# Fitting a minibinder to an HxlR family regulator

The surface this binder covers is a patchwork of helices, strands and a proline-rich loop, with charged side chains scattered among greasy ones. It belongs to an HxlR family transcriptional regulator from Bacteroidota, and the sequence here may be just one domain of that protein.

Target: MLPKGTNIVSERNQLPSGNRLNSGNDMVTKEHICNDFNDCPITATMEVIGGKWKPVILYNLLSGTRRFGEIAVRIPTISRKVLTEQLKEMERDGLVIREQYEEIPPRVEYSLTDKSRSLTSVFKEIADWGNENLLATRPPDPGDKQ

Starting binder: SKKAKKAKLKKMLKQLVKLVAEKIKKLKAGGASPADIAKFIKEVQDDFDDLFEMYLFLLDDEDDD

The predicted pose of the binder on its target:
Amino acid sequence: MLPKGTNIVSERNQLPSGNRLNSGNDMVTKEHICNDFNDCPITATMEVIGGKWKPVILYNLLSGTRRFGEIAVRIPTISRKVLTEQLKEMERDGLVIREQYEEIPPRVEYSLTDKSRSLTSVFKEIADWGNENLLATRPPDPGDKQ
Amino acid sequence: SKKAKKAKLKKMLKQLVKLVAEKIKKLKAGGASPADIAKFIKEVQDDFDDLFEMYLFLLDDEDDD
């Protein structure tokens, strides 16, 4: 039985010279209450939109309705099998709408639900952060071209 | 049934492959430019991808009814 001494907090606080012995500084605050995986809004969100492919698929659909092949071309590293599996999960979770048209040959299109479209600003912030911090390329200021 | 739908889609895919191959052959024999053939191939690529997606979409549901 060796459960004691478990440290769930970060050793480093961003405060410059504060004498804050802040053992709770692992980003757990009242605003980010994660008392339970089911109660944490970050966890709940990532269970639905997280993973390697779903954020990128959502981001590519922000510009409008696309046929299956049009999505696949924009994500060249995903297989068509995996893309179908991801889209099927996203449809079940209410993120995308799959429409099959009875023309000859038949056609399939995907678009975002209103729920997913409400994530537009979230994904733009994520993309901006990735550009500034991971890709070493800085995007133009948001008001620069608008 | 889902099994019958999968078999129908697989048959449609095979028929589309054959039709496209025959159409390309006729286009070449009729003197179509490489650009015309490339345009035709691009136009049918989405049709193939959609049929393939429909088939893949049913794969996980074979025994889930």

The binder has two helices, and the second makes most of the contact. It is 65 residues long, so below, residues numbered up to 65 are the binder's and all higher numbers are the target's. Every structure and outcome comes from computer prediction, and none is measured. Each mutant is built on the running best and compared with it.

## 1. D47->S

Problem: Which direction does predicted binding move with D47->S?

Solution: Upward, by a lot. In the second helix, D47 forms a salt bridge with the target's R67 and rests against P105. Serine gives up the bridge and only grazes that area, but M12 and L16 gain contacts with the target's loop at I104 and P106, and K42 pairs with E70. A small, neutral side chain may let the binder settle closer to the loop. This mutant becomes the running best.

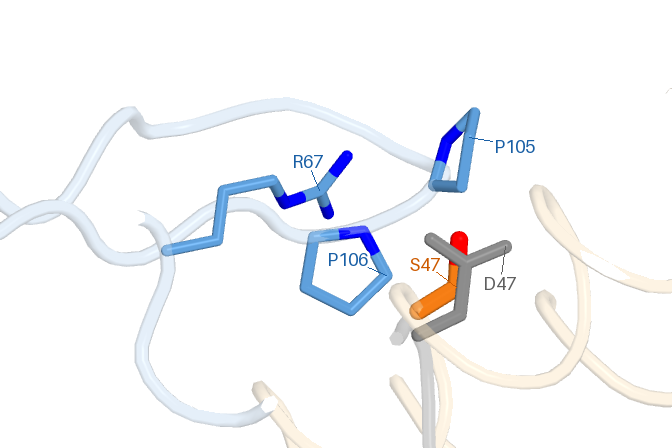
D47->S near R67, P105 and P106, with the old side chain gray, the new one orange and target residues blue. In every panel, a dashed line is a polar contact in that particular model; the text goes by what most predictions agree on, which may be fewer bonds.

## 2. E53->D

Problem: Is E53->D worth synthesizing if the goal is tighter binding?

Solution: No, it is predicted to bind worse. The shorter acid keeps its salt bridge to R98 and hydrogen bond to Y110, and adds a hydrogen bond to T84. However, it stops packing against V108 and Y110, which may be the cost in this setting. E53 stays.

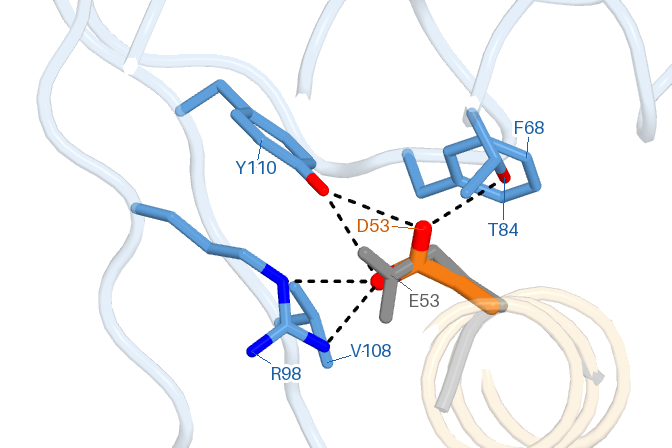
E53->D among the target's F68, T84, R98, V108 and Y110.

## 3. K10->L, L19->I, S47->D

Problem: Would K10->L, L19->I and S47->D change how the binder holds the target?

Solution: Yes, the modelled hold is weaker. D47 regains its bridge to R67, but the first helix loses much of its grip on the loop: I19 lacks leucine's contacts with I104 and P105, and K8, M12 and Q15 lose contacts too. Position 10 stays clear of the target. This fits mutant 1, though I19 could share the blame.

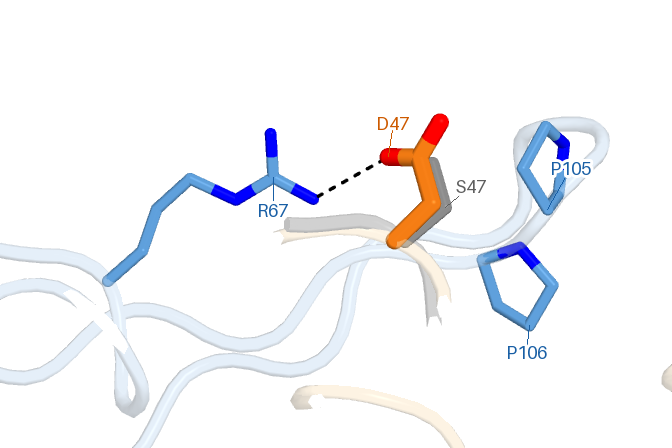
S47->D beside the target's R67, P105 and P106.

## 4. F52->E, D60->L

Problem: Is predicted binding better after F52->E and D60->L, or not?

Solution: Better, yes. Glutamate keeps phenylalanine's contact with R80 and adds a salt bridge. At the end of the second helix, D60 pairs with K88 but sits near the like-charged E85. Leucine trades that pairing and that repulsion for packing against T84, E85 and K88. Either mutation could explain the gain, and both carry forward.

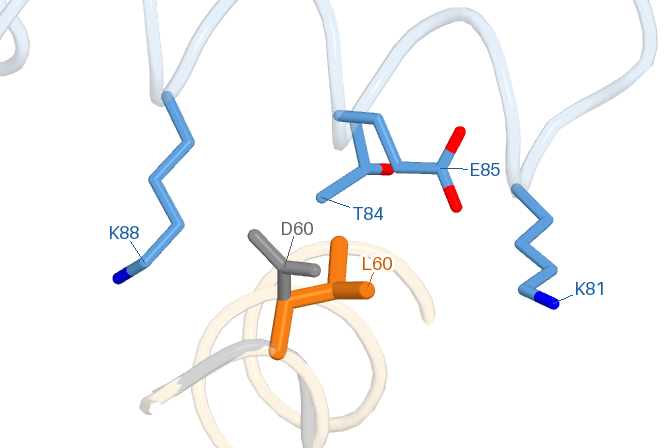
D60->L with the target's K81, T84, E85 and K88.

## 5. D46->L, D49->L, E53->D

Problem: Which way does computed binding go with D46->L, D49->L and E53->D?

Solution: Upward. L46 removes an acid from beside E70 and lies across R67, G69 and E70. L49 gives up a bridge to R80 but packs against it and G69. Glycine has no side chain, so it plausibly leaves a surface that leucines cover well. D53 again bonds to T84, this time staying packed against Y110, and E43 picks up a bridge to R67.

Since E53->D loses on its own in mutant 2, the leucines may outweigh it, or it may suit its new neighbours. All three mutations join the running best.

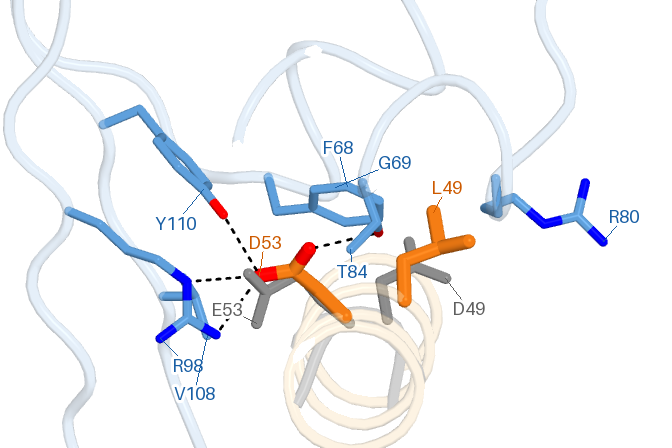
E53->D and D49->L near the target's F68, G69, R80, T84, R98 and Y110.

## 6. E43->A, L46->I, D53->Y

Problem: Is a mutant with E43->A, L46->I and D53->Y worth making for tighter binding?

Solution: No, it is expected to bind far worse. A43 loses the bridge to R67, while I46 keeps leucine's partners. Y53 touches more of the target but replaces the bridge to R98 with a hydrogen bond, and D50 and L56 lose some packing. Lost charge pairs and crowding by the ring are both plausible causes.

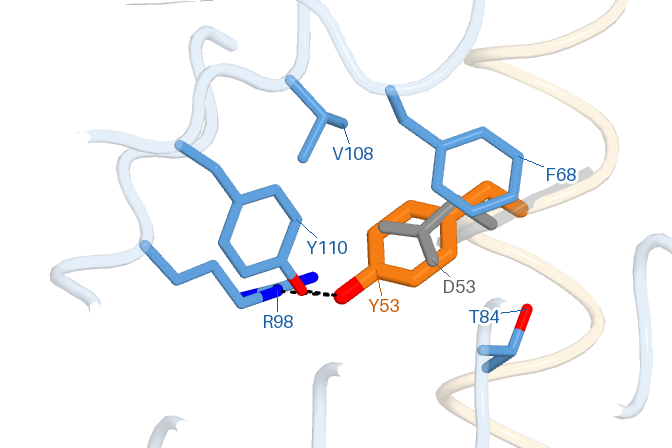
D53->Y among the target's F68, T84, R98, V108 and Y110.

## 7. L19->H

Problem: Would L19->H leave the binder binding any differently?

Solution: No, the prediction is essentially the same. Histidine rests against I104 and P105 just as leucine does, so this spot on the first helix seems to tolerate a more polar side chain. L19 stays.

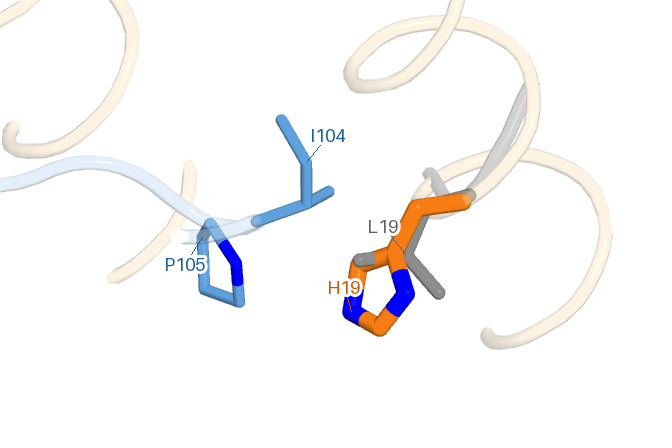
L19->H next to the target's I104 and P105.

## 8. L16->Y, Y55->R

Problem: Do L16->Y and Y55->R improve modelled binding, or not?

Solution: They leave it about unchanged. Y16 extends leucine's contact with P105 and P106 to I104, but L19 loses I104, so the packing may simply be redistributed. Neither residue at 55 makes lasting contact with the target.

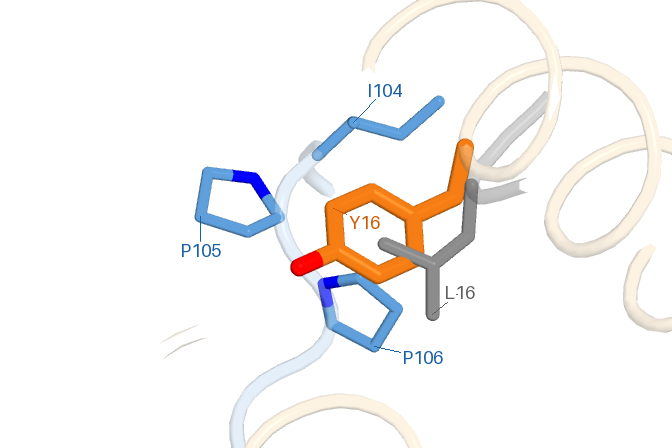
L16->Y against the target's I104, P105 and P106.

## 9. Q15->R, L16->Y

Problem: Where does predicted binding move with Q15->R and L16->Y?

Solution: Nowhere; it stays flat. R15 leans on I104 as glutamine does and finds no acidic partner. Y16 again takes over I104 from L19. S47 gains hydrogen bonds to R67 and the P106 backbone, while L46 slips off R67.

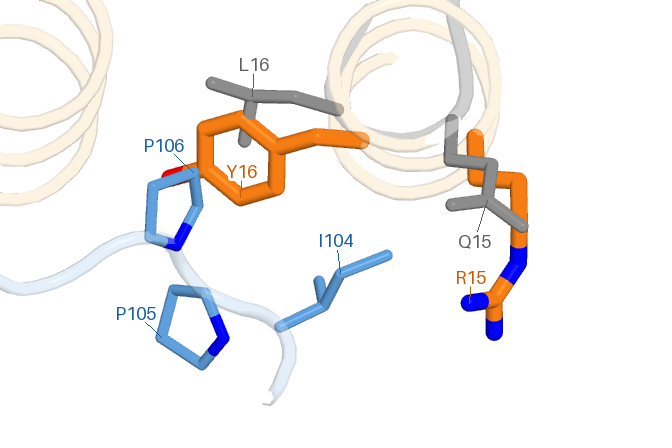
L16->Y and Q15->R by the target's I104, P105 and P106.

## 10. D50->N, E52->Q, F57->M

Problem: For tighter binding, is it worth synthesizing D50->N, E52->Q and F57->M together?

Solution: No, predicted binding is much worse. D50, in the middle of the interface, bridges to R67 and hydrogen-bonds to the backbones of G69 and V108. Asparagine loses those bonds and turns to the P106 backbone. Q52 loses the bridge to R80, while M57 keeps phenylalanine's partners. Neutralizing acids that face arginines is the likeliest cause, though no mutation is tested alone.

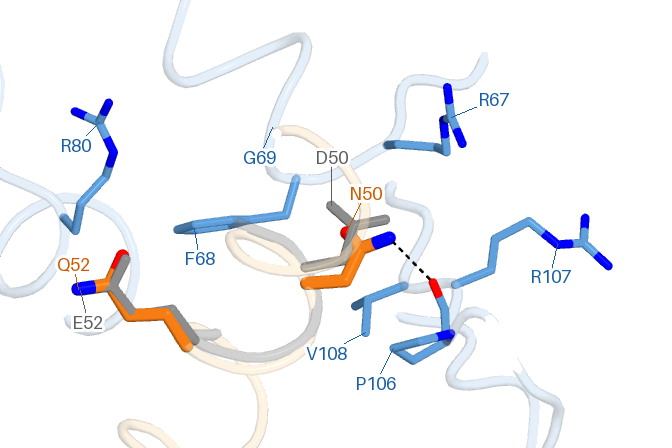
D50->N and E52->Q near the target's R67, G69, R80, P106 and V108.

## 11. L16->Y

Problem: Would L16->Y by itself bind differently from the running best?

Solution: No, essentially no differently in the model. Tyrosine adds contact with I104, and S47 bonds to R67 as L46 leaves it. Aromatic rings often sit well on prolines, but here leucine appears to do the job equally well.

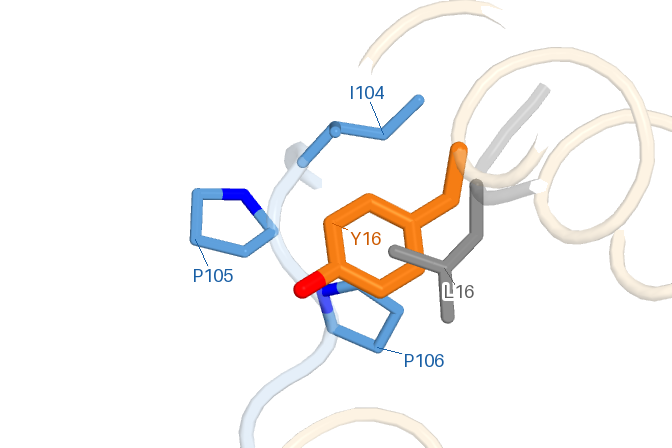
L16->Y alongside the target's I104, P105 and P106.

## 12. L16->Y, D65->Q

Problem: Is binding expected to be better after L16->Y and D65->Q?

Solution: Not better; unchanged. Y16 reaches I104 as before, and L19 lets go of it. Position 65, at the tip of the binder's tail, has no stable target contact as either residue, so its charge probably matters little.

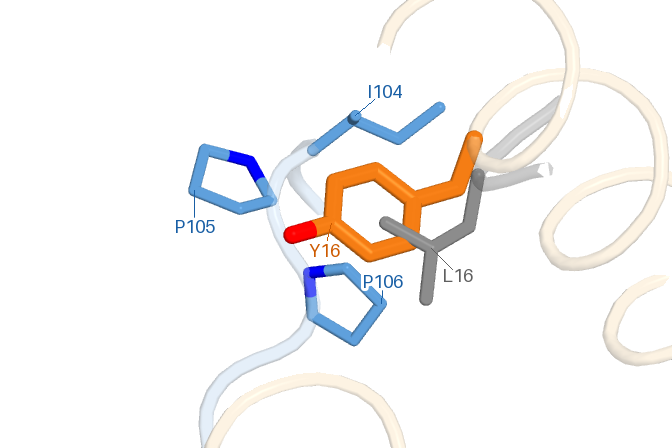
L16->Y at the target's loop residues I104, P105 and P106.

## 13. K11->R, L19->H, K39->A

Problem: Which direction do K11->R, L19->H and K39->A take computed binding?

Solution: It stays level. H19 preserves the contacts with I104 and P105, as in mutant 7. Positions 11 and 39 do not engage the target before or after.

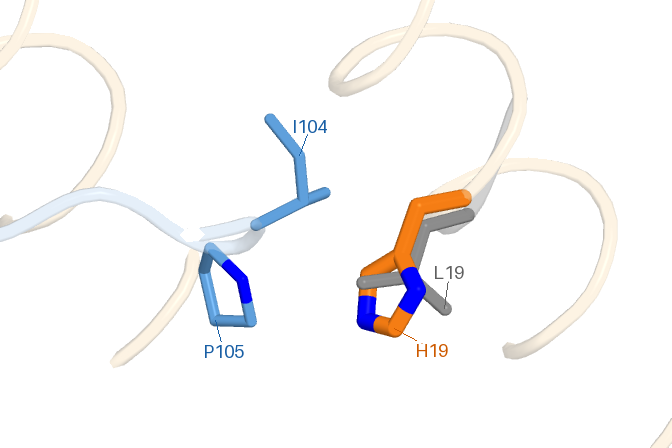
L19->H beside the target's I104 and P105.

## 14. M54->D, L56->W, F57->D

Problem: Is the M54->D, L56->W and F57->D mutant worth making for a tighter hold?

Solution: No, it is predicted to bind far worse. In the running best, M54 covers Q100, P106 and V108, L56 lies on R80, K81 and T84, and F57 covers T84, K88 and R98. The mutant cannot be placed reliably, so its contacts are unknown. Putting charges and a bulky ring into this greasy stretch probably spoils the fit.

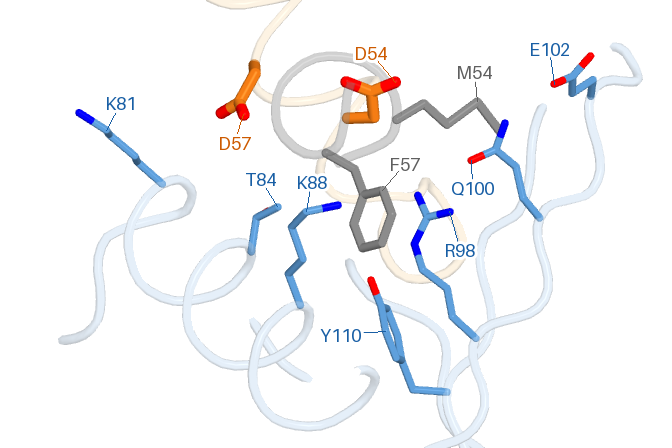
M54->D and F57->D, with the mutant laid onto the earlier design's pose, near the target's T84, K88, R98 and Q100.

## 15. Q15->Y, L46->W

Problem: Would Q15->Y and L46->W make any difference to binding?

Solution: Yes, it is predicted to be much weaker. Both rings keep the old partners, I104 for position 15 and R67, G69 and E70 for position 46. Yet M12 loses E102 and I104, and L19 loses I104. Extra bulk may shift the binder, but the contacts do not fully explain so large a drop.

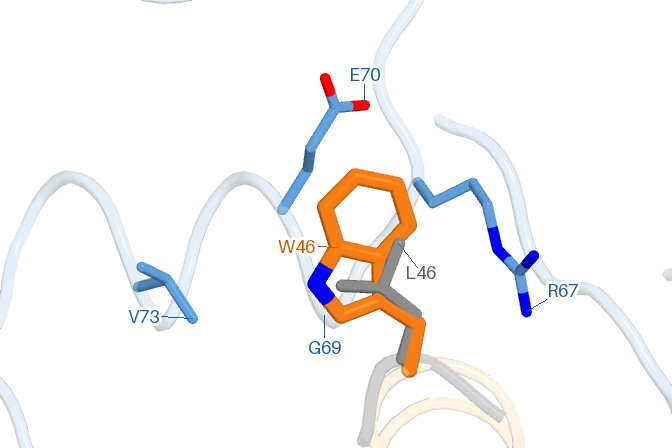
L46->W over the target's R67, G69, E70 and V73.

## 16. L16->Y, P34->K, D61->S

Problem: Is modelled binding better with L16->Y, P34->K and D61->S, or not?

Solution: Not better; about the same. Y16 makes its familiar loop contacts, and position 34 stays off the target. In the tail, S61 replaces a salt bridge to K88 with a hydrogen bond, suggesting that this peripheral bridge is dispensable.

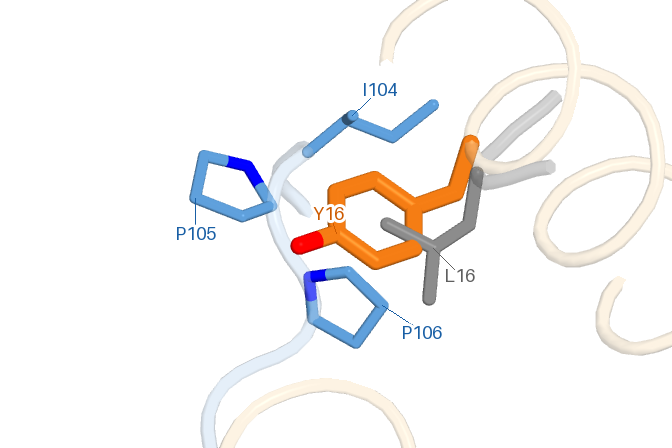
L16->Y near the target's I104, P105 and P106.

## 17. I24->L

Problem: Which way does I24->L move predicted binding?

Solution: Neither way. This swap between similar greasy side chains is in the first helix, and neither one makes sustained contact with the target.

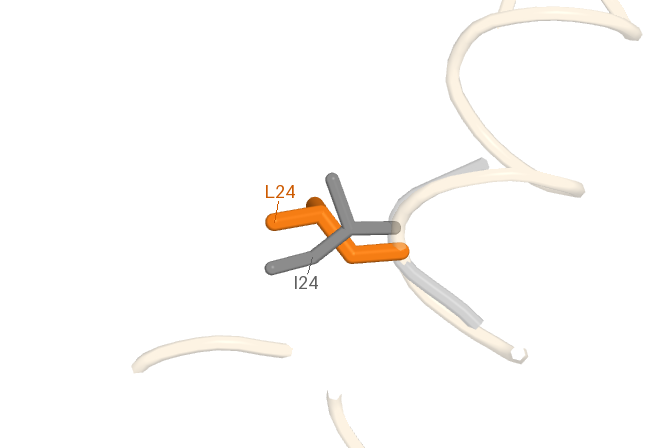
I24->L, with no target residue close enough to draw.

## 18. Q45->K, D53->G, F57->E

Problem: Are Q45->K, D53->G and F57->E worth synthesizing together for tighter binding?

Solution: No, the mutant is expected to bind worse. Position 45 only brushes V73 either way. Glycine gives up D53's bonds to T84, R98 and Y110, and tends to loosen a helix. E57 takes over the bonds to R98 and Y110 but loses phenylalanine's packing on K88 and R98. Moving the acid along the helix apparently does not make up for these losses.

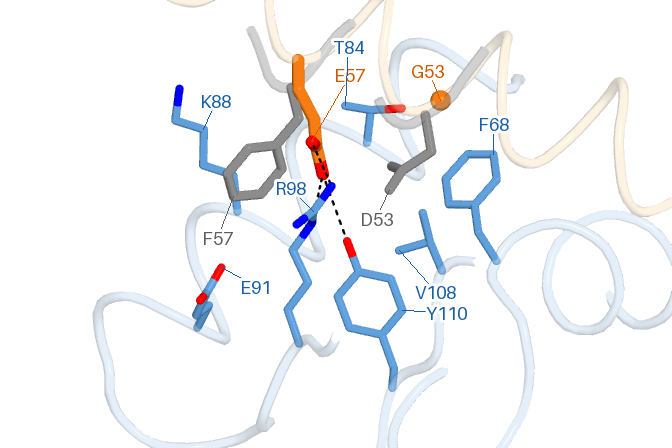
F57->E and D53->G around the target's F68, T84, K88, R98 and Y110.

## 19. L46->E, L49->I, L56->A

Problem: Would L46->E, L49->I and L56->A bind any differently from the running best?

Solution: Yes, far more weakly in the model. E46 bridges to R67 but stops covering G69 and E70, while E43 loses its own bridge to R67. I49 shifts from G69 to F68, and A56 no longer reaches R80 or K81. The combined loss of leucine packing probably outweighs the new charge pair.

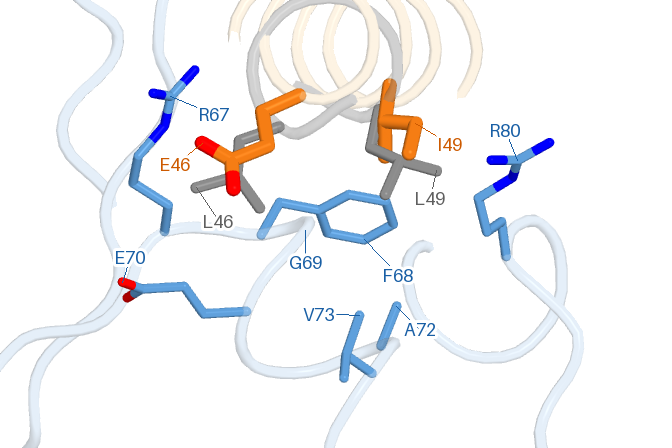
L49->I and L46->E near the target's R67, F68, G69, E70 and R80.

## What this target wants

The best design overall is mutant 5, which carries D46->L, D47->S, D49->L, F52->E, E53->D and D60->L. It is predicted to bind far better than the start, with a confidently modelled interface.

Final binder: SKKAKKAKLKKMLKQLVKLVAEKIKKLKAGGASPADIAKFIKEVQLSFLDLEDMYLFLLLDEDDD

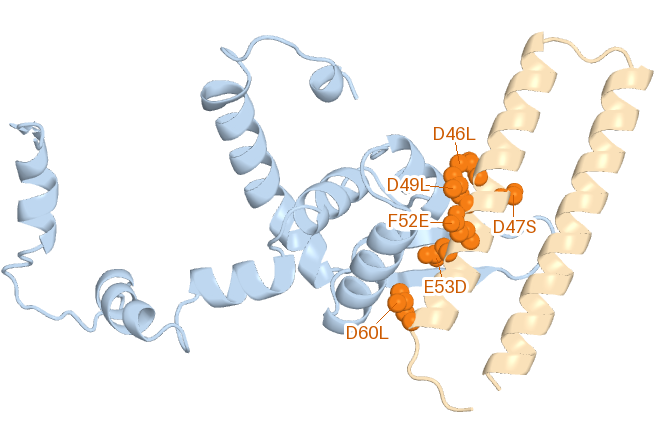
The final complex, with the target pale blue, the binder pale orange and side chains that differ from the start as orange spheres.

The predictions favor a second helix that combines well-placed acids with greasy packing. D50 faces the target's R67 and nearby backbone, E52 faces R80, and an acid at 53 meets R98 and Y110, with E43 also pairing with R67. Around them, L46 and L49 cover the G69 patch, M54 lies on P106 and V108, and L56, F57 and L60 gather around T84. Most of these preferences are inferred from grouped mutations. The clearest single lesson is small, neutral serine over aspartate at 47, even at the price of a salt bridge.

On the first helix, the predictions favor keeping M12, Q15, L16 and L19 against the target's loop, though tyrosine at 16 or histidine at 19 does about as well. They argue against neutralizing the central acids, placing acids beside E70 or E85, charging positions 54 and 57, or putting bulky rings at 46, 53 or 56. Changes away from the interface bring no predicted gain.